# Designing a minibinder for a HEAT repeat protein from Rubritalea

A tryptophan sits on one helix of this site, with a glutamine a turn away. Nearby are a glycine-rich loop and another helix carrying both acidic and greasy side chains. This surface belongs to our target, a HEAT repeat-containing protein from Rubritalea, possibly a single domain of it.

Target sequence: MADALWMRLREVRWGDYEVSTGKAERLDKLLQDLASRKEARAMRASQDVWRLLCSGGIRSAAVPVIPFLVEIIDVSGDNVRCEILDILKSCALGVDKLESALGEQLREALITARNDLFWLRRKAKGDVAIAVESFYDAAV

Starting binder, 81 residues: LEEYIKALEAIAELDEDEELSEENAKKLEKLAKKLEDLSADDLKKIVEAAQEVSKKVSAKGFNPFFKFRRKAKDKYILSQL

Co-folded model of the target and the binder:
């Protein structure tokens, strides 16, 4: 499973996408760190992912990243799950400001993620439940 | 803005095993209610400061800080609308 994640991350043409600062290729390592069993590493990575995708407006790199976030949340602890849901919520809150083509791509990715996270919505308790409901409410 | 930065700096100065005081937690909750009054530029500065604090804080024991940060992020994104 972890090996499959590394391989699929390497297949993404990050250069086709924009991030808020630096190079989109950085997302390869950040998503690997987000999937880390070490909570502190994953928590720090979540902040950098949010920054690259959401600071100064939602960036086009959010589109390929969303499916990976859905995959990673499957194996994450509750604190990391909340951070991932926070990233998803931010993308949903900002999608209407994007130009028509990018906005449609991001909306489709968010709707798919919303559907794929139904299991978590049913199962979640505490802070995770609050976070997933917030994402659900933000995602059209 | 200055009140927000000072509160965040106080949290950043805590040792790894220190917990956020009840006084500081209540201060963050009060400041969170005022976020709607801030400009987009001020919200961006607050979010950036909070993200730097997040890199230093243990997830355990700083729950009010994480709640504040999420609210600030939400307001920032919506201020772009």
């Amino acid at each position: 499973m972890a090996d499959a994640l590394w391989m699929r991350l390497r297949e993404v043409r990050w250069g086709d996408y924009e991030v808020s600062t630096g190079k989109a290729e950085r997302l390869d390592k950040l998503l690997q760190d987000l999937a880390s069993r070490k909570e502190a590493r994953a928590m720090r990575a979540s902040q950098d992912v949010w920054r690259l995708l959401c600071s100064g407006g939602i960036r086009s790199a959010a589109v390929p990243v969303i499916p990976f976030l859905v995959e990673i949340i499957d194996v994450s602890g509750d604190n990391v799950r909340c951070e991932i849901l926070d990233i998803l919520k931010s993308c949903a809150l900002g999608v209407d400001k994007l130009e028509s083509a990018l906005g449609e791509q991001l909306r489709e990715a968010l709707i798919t993620a919303r559907n794929d996270l139904f299991w978590l919505r049913r199962k979640a308790k505490g802070d995770v439940a609050i976070a997933v409901e917030s994402f659900y409410d933000a995602a059209v | 803005l200055e009140e927000y930065i000072k509160a965040l700096e106080a949290i950043a100065e805590l040792d790894e095993d220190e917990e956020l005081s009840e006084e500081n937690a209540k201060k963050l909750e009060k400041l969170a209610k005022k976020l709607e009054d801030l400009s987009a530029d001020d919200l961006k500065k607050i979010v950036e400061a909070a993200q730097e604090v997040s890199k230093k804080v243990s997830a355990k024991g700083f729950n009010p800080f994480f709640k504040f940060r999420r609210k600030a992020k939400d307001k920032y994104i919506l201020s772009q609308l």

Every structure and every change in binding described here comes from prediction, with nothing measured at the bench. Each variant is built on the best design so far, the current lead, and compared with it.

## Ile77Tyr

The binder's Ile77, on its fourth helix, nestles against the target's Trp50, Ser90 and Leu93. Swapping it for tyrosine is computed to be unfavorable, and the starting design remains the lead. The variant cannot be placed reliably on the target, perhaps because a large, polar-tipped ring overfills this spot.

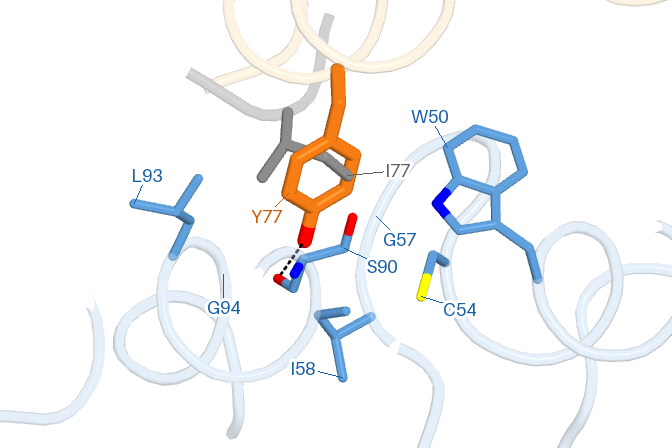
Ile77Tyr near the target's Trp50, Ser90 and Leu93, with the old side chain gray, the new one orange and target residues blue. Here and below, any dashes link polar atoms that lie close in one sampled model; only those that persist from model to model count as bonds in the text.

## Asp74Thr

On the same binder helix, Asp74 leans on the target's Leu93 and forms a salt bridge with Lys89, while lying close to the like-charged Asp86. Threonine here is computed to be favorable and enters the lead.

Thr74 only grazes those residues, but the binder's Ala59, Phe66 and Arg69 gain contact with the target's Glu39, Met43 and Gln47, respectively. Relief from repulsion by Asp86 probably outweighs the lost salt bridge.

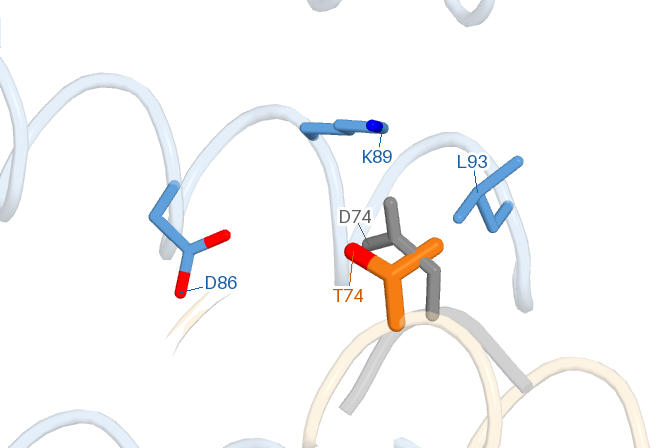
Asp74Thr beside the target's Asp86, Lys89 and Leu93.

## Arg69Ile, Arg70Met and Ile77Val

The binder's Arg69 and Arg70 both pair with the target's Glu83. Arg69 also hydrogen-bonds to Gln47, Arg70 lies along Cys82 and Asp86, and binder Ile77 now meets Trp50 and Ser90. Together, the swaps are computed to be unfavorable and are dropped.

Ile69 just brushes target Gln47, Met70 keeps its neighbors without a salt bridge, and Val77 contacts Leu93 instead. Lost charge pairing and lost cover for the tryptophan are both plausible causes.

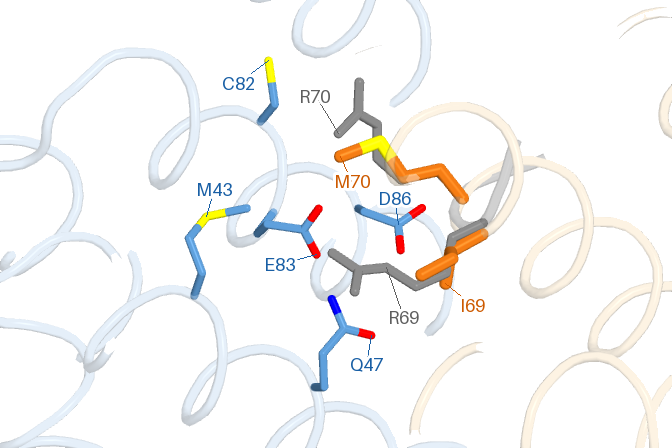
Arg70Met and Arg69Ile near the target's Gln47, Cys82, Glu83 and Asp86.

## Phe62Asn, Arg69Val and Lys73Arg

Phe62, in a binder loop, has no lasting target contact, while Arg69 engages the target's Gln47 and Glu83. Binder Lys73 rests on Trp50, hydrogen-bonds to Gln47 and pairs with Glu83 and Asp86. This combination is computed to be favorable, so all three swaps carry forward.

Asn62 stays clear, Val69 hardly reaches the target, and Arg73 keeps the lysine's partners. Binder Gln51 and Ser54 gain contact with target Trp50 and Gln47, respectively, while Ala59, Arg70 and Leu78 lose some packing. Arginine's broad, charged tip may bridge the polar groups better than lysine, though no swap can be credited alone.

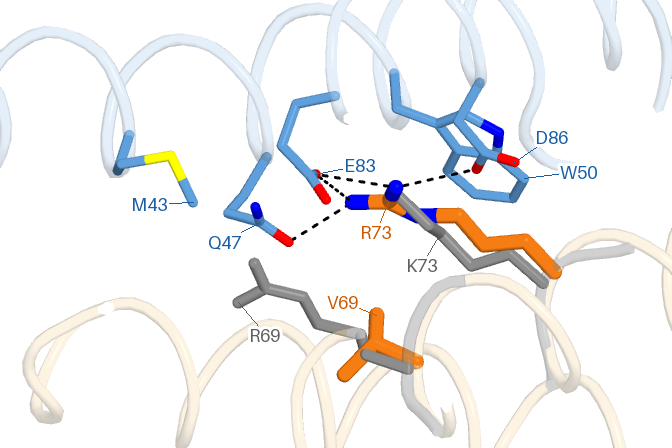
Lys73Arg and Arg69Val near the target's Gln47, Trp50, Glu83 and Asp86.

## Glu36Lys and Gln80Leu

Glu36, on the binder's second helix, is off the interface, and Gln80, at the end of the fourth, skims the target's Lys97. The pair is computed to be favorable and joins the lead. Lys36 touches nothing on the target, whereas Leu80 settles against its Gly56. Glycine leaves backbone exposed for a nonpolar side chain to cover, a possible explanation, although the charge reversal could also contribute.

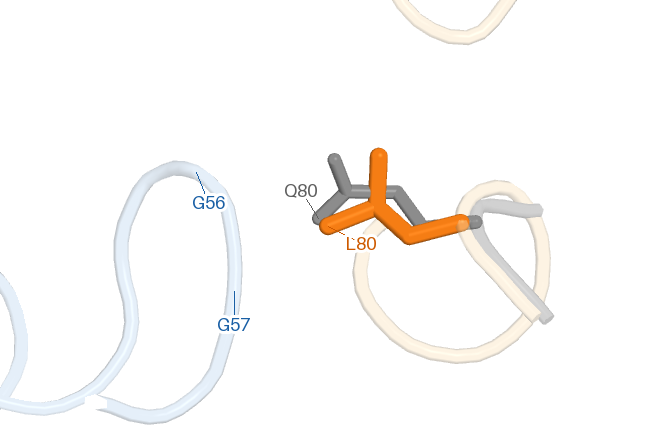
Gln80Leu beside the target's Gly56 and Gly57.

## Arg70Glu, Arg73Met and Leu78Ala

The binder's Arg70 pairs with the target's Glu83, Arg73 links Gln47, Trp50, Glu83 and Asp86, and Leu78 lightly touches Leu93. Changing all three is computed to be strongly unfavorable, and the lead stands. No dependable binding arrangement emerges. Removing positive charges and adding a negative one opposite an acidic patch is the likely problem.

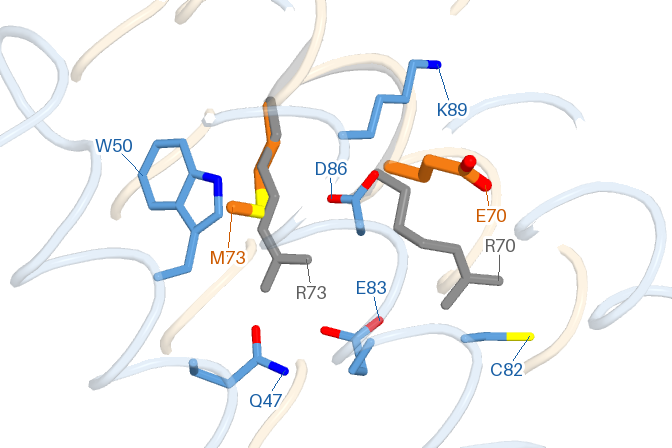
Arg73Met and Arg70Glu, overlaid on the earlier design's pose, near the target's Trp50, Glu83 and Asp86.

## Lys27Glu

Lys27, on the binder's second helix, makes no steady contact with the target. Reversing its charge is computed to be neutral and is not kept. Glu27 also stays away from the interface, which probably explains the indifference.

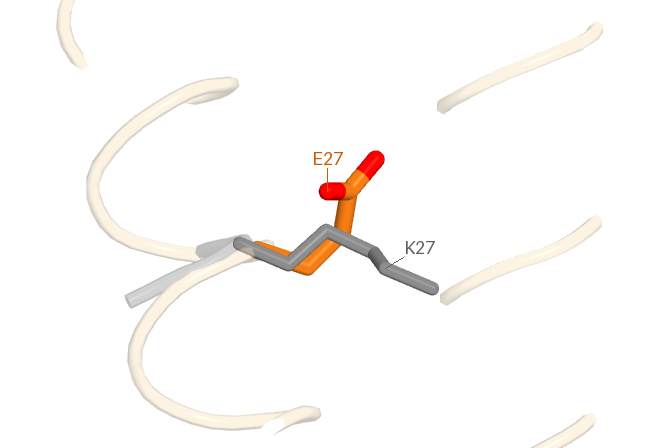
Lys27Glu, with no target residue near enough to draw.

## Gln51Ala and Tyr76Lys

Gln51, on the binder's third helix, and Tyr76, on its fourth, both lie against the target's Trp50. The tyrosine also hydrogen-bonds to the backbone of Gly56. These swaps are computed to be highly unfavorable and are discarded. The binder's position becomes uncertain, plausibly because a short alanine and a flexible lysine enclose the tryptophan poorly.

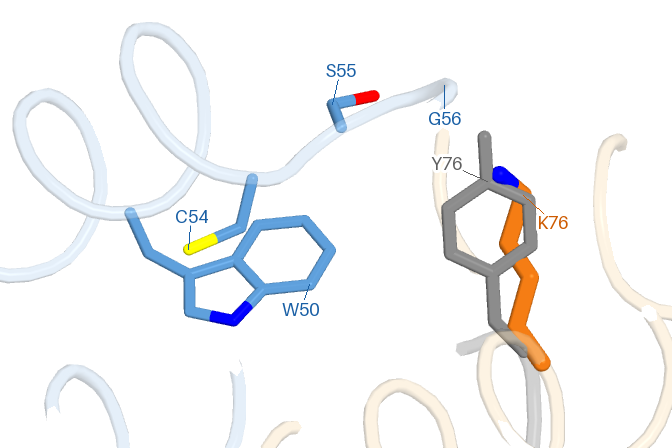
Tyr76Lys near the target's Trp50, Cys54, Ser55 and Gly56.

## Phe66Trp, Leu78Ala and Leu80Tyr

Along the binder's fourth helix, Phe66 covers the target's Met43, Leu78 grazes Leu93, and Leu80 sits on Gly56. The result is computed to be unfavorable by a wide margin, leaving the lead unchanged.

Trp66 spreads across target Met43, Gln47 and Glu83, Ala78 loses touch, and Tyr80 stays on Gly56. Binder Leu81 gains a backbone hydrogen bond to Lys97, but Ser54 and Lys55 let go of Gln47. The larger ring at 66 may displace the third helix: new contacts can come at the expense of existing ones.

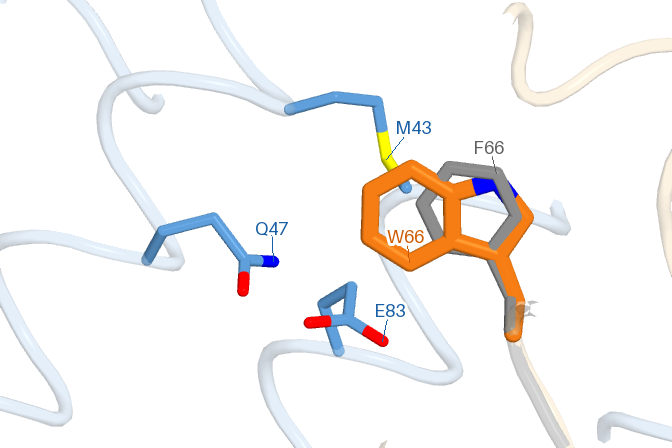
Phe66Trp near the target's Met43, Gln47 and Glu83.

## Asn63Pro

At the start of the binder's fourth helix, Asn63 hydrogen-bonds to the target's Asp127. Proline is computed to make little difference and is not adopted. The bond disappears, while binder Leu78 gains packing against target Leu93. That bond seems dispensable, and proline is often tolerated where a helix begins.

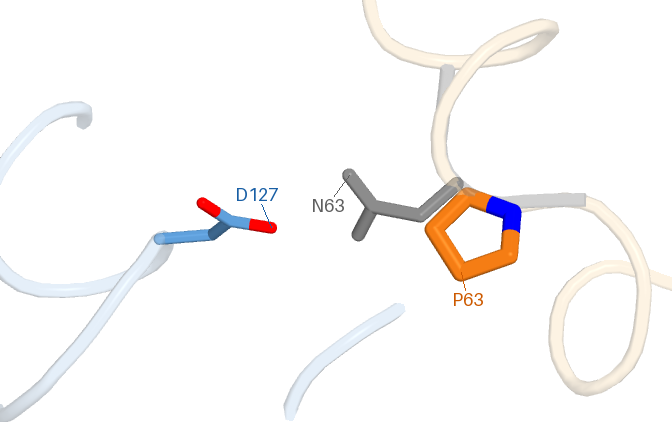
Asn63Pro beside the target's Asp127.

## Val69Ser, Arg70Lys and Leu80Gln

The binder's Val69 scarcely meets the target's Gln47, Arg70 lies over Cys82 and Asp86 while pairing with Glu83, and Leu80 covers Gly56. Computed to be very unfavorable, this set is rejected, and it yields no trustworthy complex. Lysine preserves the charge at 70, so arginine's shape may matter, but the loss of nonpolar side chains at 69 and 80 could also be responsible.

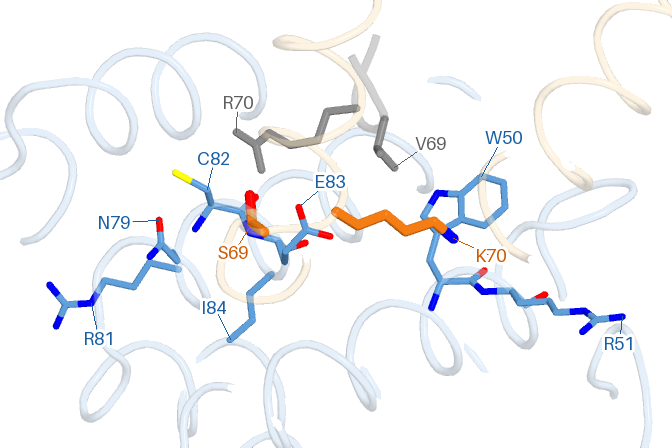
Arg70Lys and Val69Ser, overlaid on the earlier design's pose, near the target's Asn79, Cys82 and Glu83.

## Leu1Pro

Leu1, at the binder's amino terminus, has no persistent target contact. A proline there is computed to be favorable, and this variant becomes the current lead. Pro1 makes no steady contact either, so the interface offers no explanation.

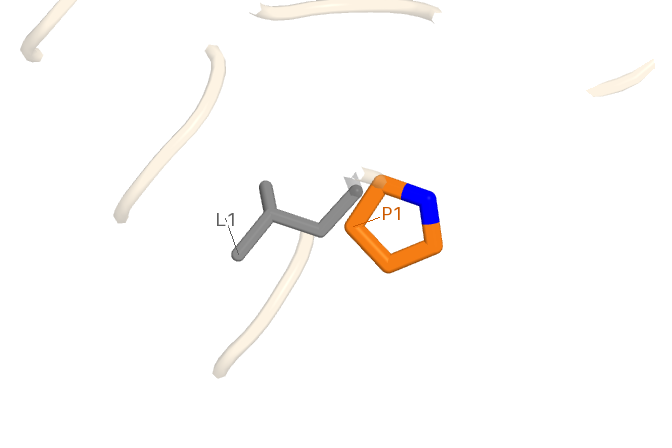
Leu1Pro, with no target residue within drawing range.

## Lys55His, Val69His and Arg73Tyr

Lys55, on the binder's third helix, rests against the target's Arg44 and Gln47 and pairs with Asp48. Binder Val69 brushes Gln47, and Arg73 spans Gln47, Trp50, Glu83 and Asp86. The swaps are computed to be severely unfavorable and go no further. The binder finds no well-defined seat, perhaps because tyrosine and a mostly neutral histidine cannot sustain the salt bridges.

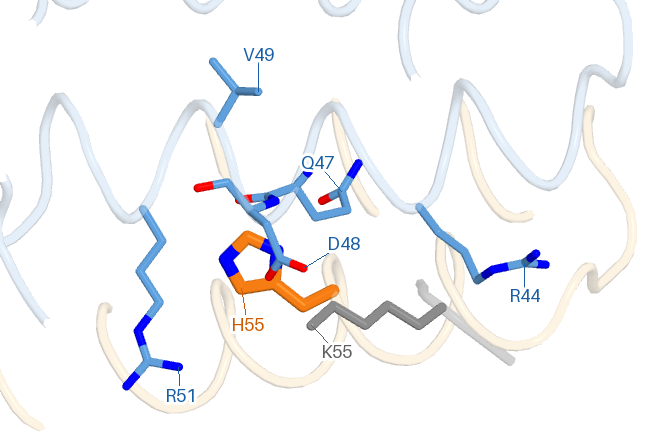
Lys55His, overlaid on the earlier design's pose, near the target's Arg44, Gln47 and Asp48.

## Lys75Gln

Although it lies on the binder's fourth helix, Lys75 does not engage the target. Glutamine is computed to be about equivalent, so lysine stays. Gln75 makes no stable contact, suggesting that this position faces away from the site.

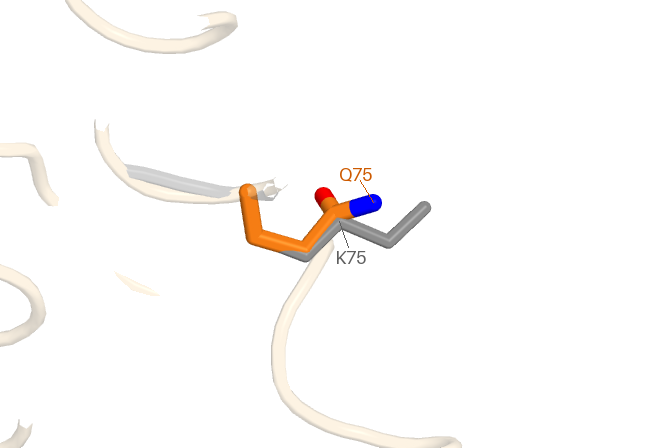
Lys75Gln, with no target residue close enough to show.

## Ser54Leu, Arg70Glu and Tyr76Arg

The binder's Ser54 hydrogen-bonds to the target's Gln47, Arg70 pairs with Glu83, and Tyr76 joins Trp50 to the Gly56 backbone. This variant is computed to be markedly unfavorable and is set aside. Its placement is unresolved. Leucine cannot make the serine's hydrogen bond, glutamate would face other acids, and arginine lacks the aromatic ring, so any of them could be to blame.

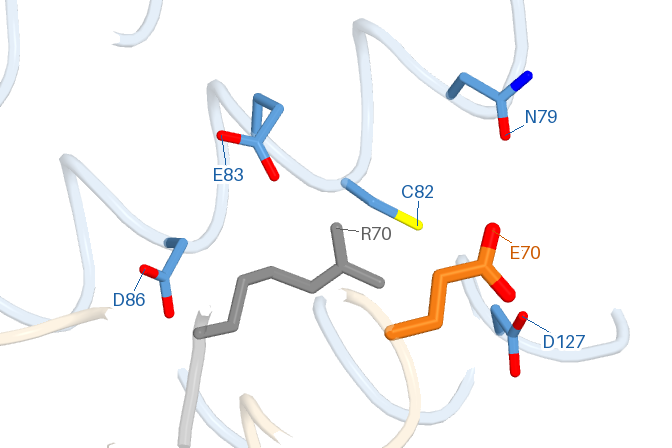
Arg70Glu, overlaid on the earlier design's pose, near the target's Cys82, Glu83 and Asp86.

## Arg73Val

The binder's Arg73 lies against the target's Trp50, hydrogen-bonds to Gln47 and pairs with Glu83 and Asp86. Valine alone is computed to be strongly unfavorable, so arginine is retained. No credible complex is predicted. Here the loss belongs to one position, and it suggests a need for both length and positive charge, which the earlier methionine and tyrosine also fail to combine.

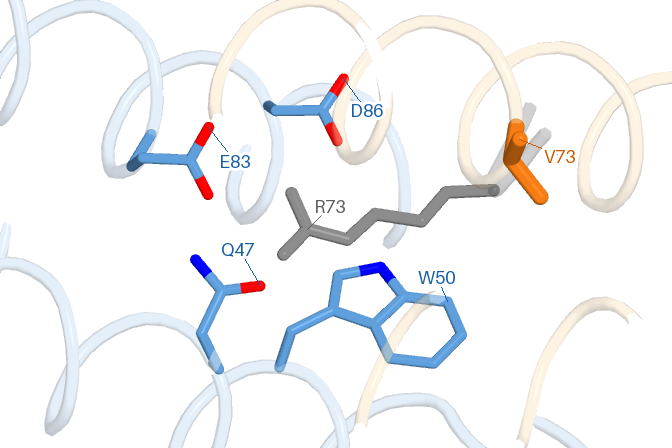
Arg73Val, overlaid on the earlier design's pose, near the target's Gln47, Trp50, Glu83 and Asp86.

## Ala12Gly and Lys67Arg

Ala12, on the binder's first helix, is off the interface, while Lys67, on the fourth, forms a salt bridge with the target's Asp127. The pair is computed to be essentially neutral and is not carried forward.

Gly12 stays clear, and Arg67 keeps the bridge with added packing. Binder Thr74 gains contact with target Lys89, but Asn63 loses its bond to Asp127. These small changes may cancel.

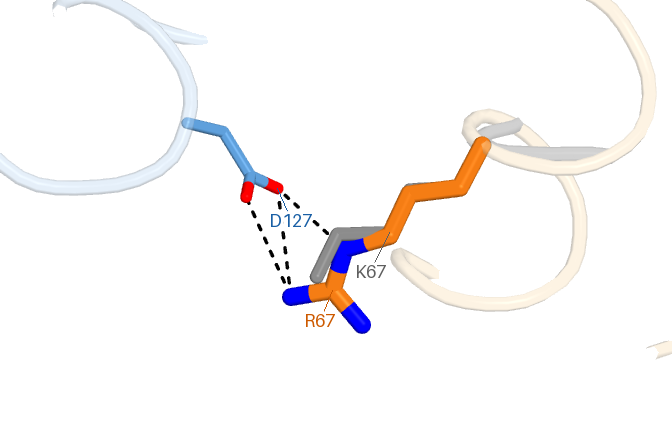
Lys67Arg beside the target's Asp127.

## Asn63Pro and Lys67Arg

The binder's Asn63 and Lys67 share the target's Asp127, through a hydrogen bond and a salt bridge. Swapping both is computed to leave binding much the same, and the lead holds. Pro63 only skims the aspartate, while Arg67 lies against it and keeps the bridge. Either basic residue appears adequate here.

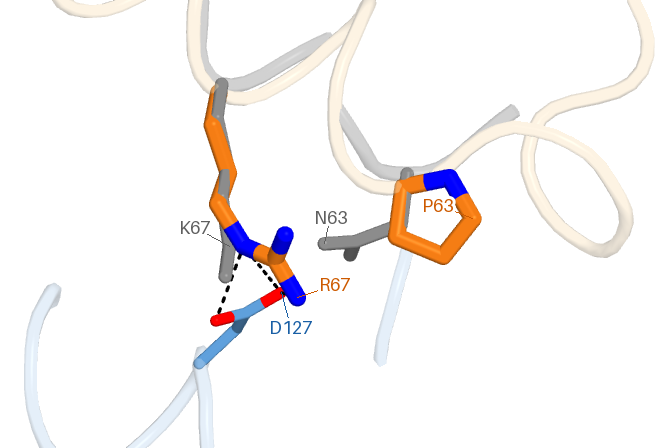
Lys67Arg and Asn63Pro beside the target's Asp127.

## What this target wants from a binder

The best design carries Leu1Pro, Glu36Lys, Phe62Asn, Arg69Val, Lys73Arg, Asp74Thr and Gln80Leu. It is predicted to bind far better than the start, with a confidently modelled interface.

Final sequence: PEEYIKALEAIAELDEDEELSEENAKKLEKLAKKLKDLSADDLKKIVEAAQEVSKKVSAKGNNPFFKFVRKARTKYILSLL

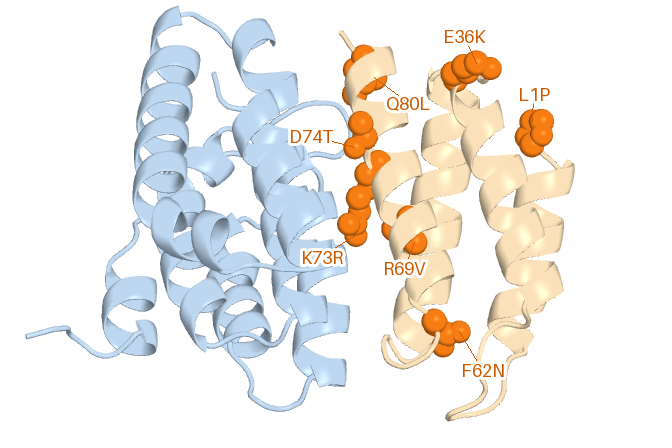
The final complex, with the target pale blue, the binder pale orange and side chains that differ from the start as orange spheres.

The predictions favor a binder that encloses the target's Trp50, using Val47, Gln51, Arg73, Tyr76 and Ile77. Position 73 has the clearest requirement: a long, basic side chain that also reaches target Gln47, Glu83 and Asp86. Position 77 prefers isoleucine to a bulky tyrosine. Position 74 does better with a small, neutral threonine, which in the final model hydrogen-bonds to target Lys89, than with aspartate.

Evidence from combined swaps also supports keeping the binder's Arg70 against target Glu83, Tyr76 and Leu80 against Gly56, Phe66 on Met43, Ser54 at Gln47, and Lys55 paired with Asp48. Position 69 can do without a charge, and the contacts with target Asp127 tolerate some variation.

The predictions argue against placing acids opposite the target's Glu83 and Asp86, stripping away the basic side chains at binder positions 70 and 73, uncovering the target's Trp50, or pressing larger rings into spaces that are already filled.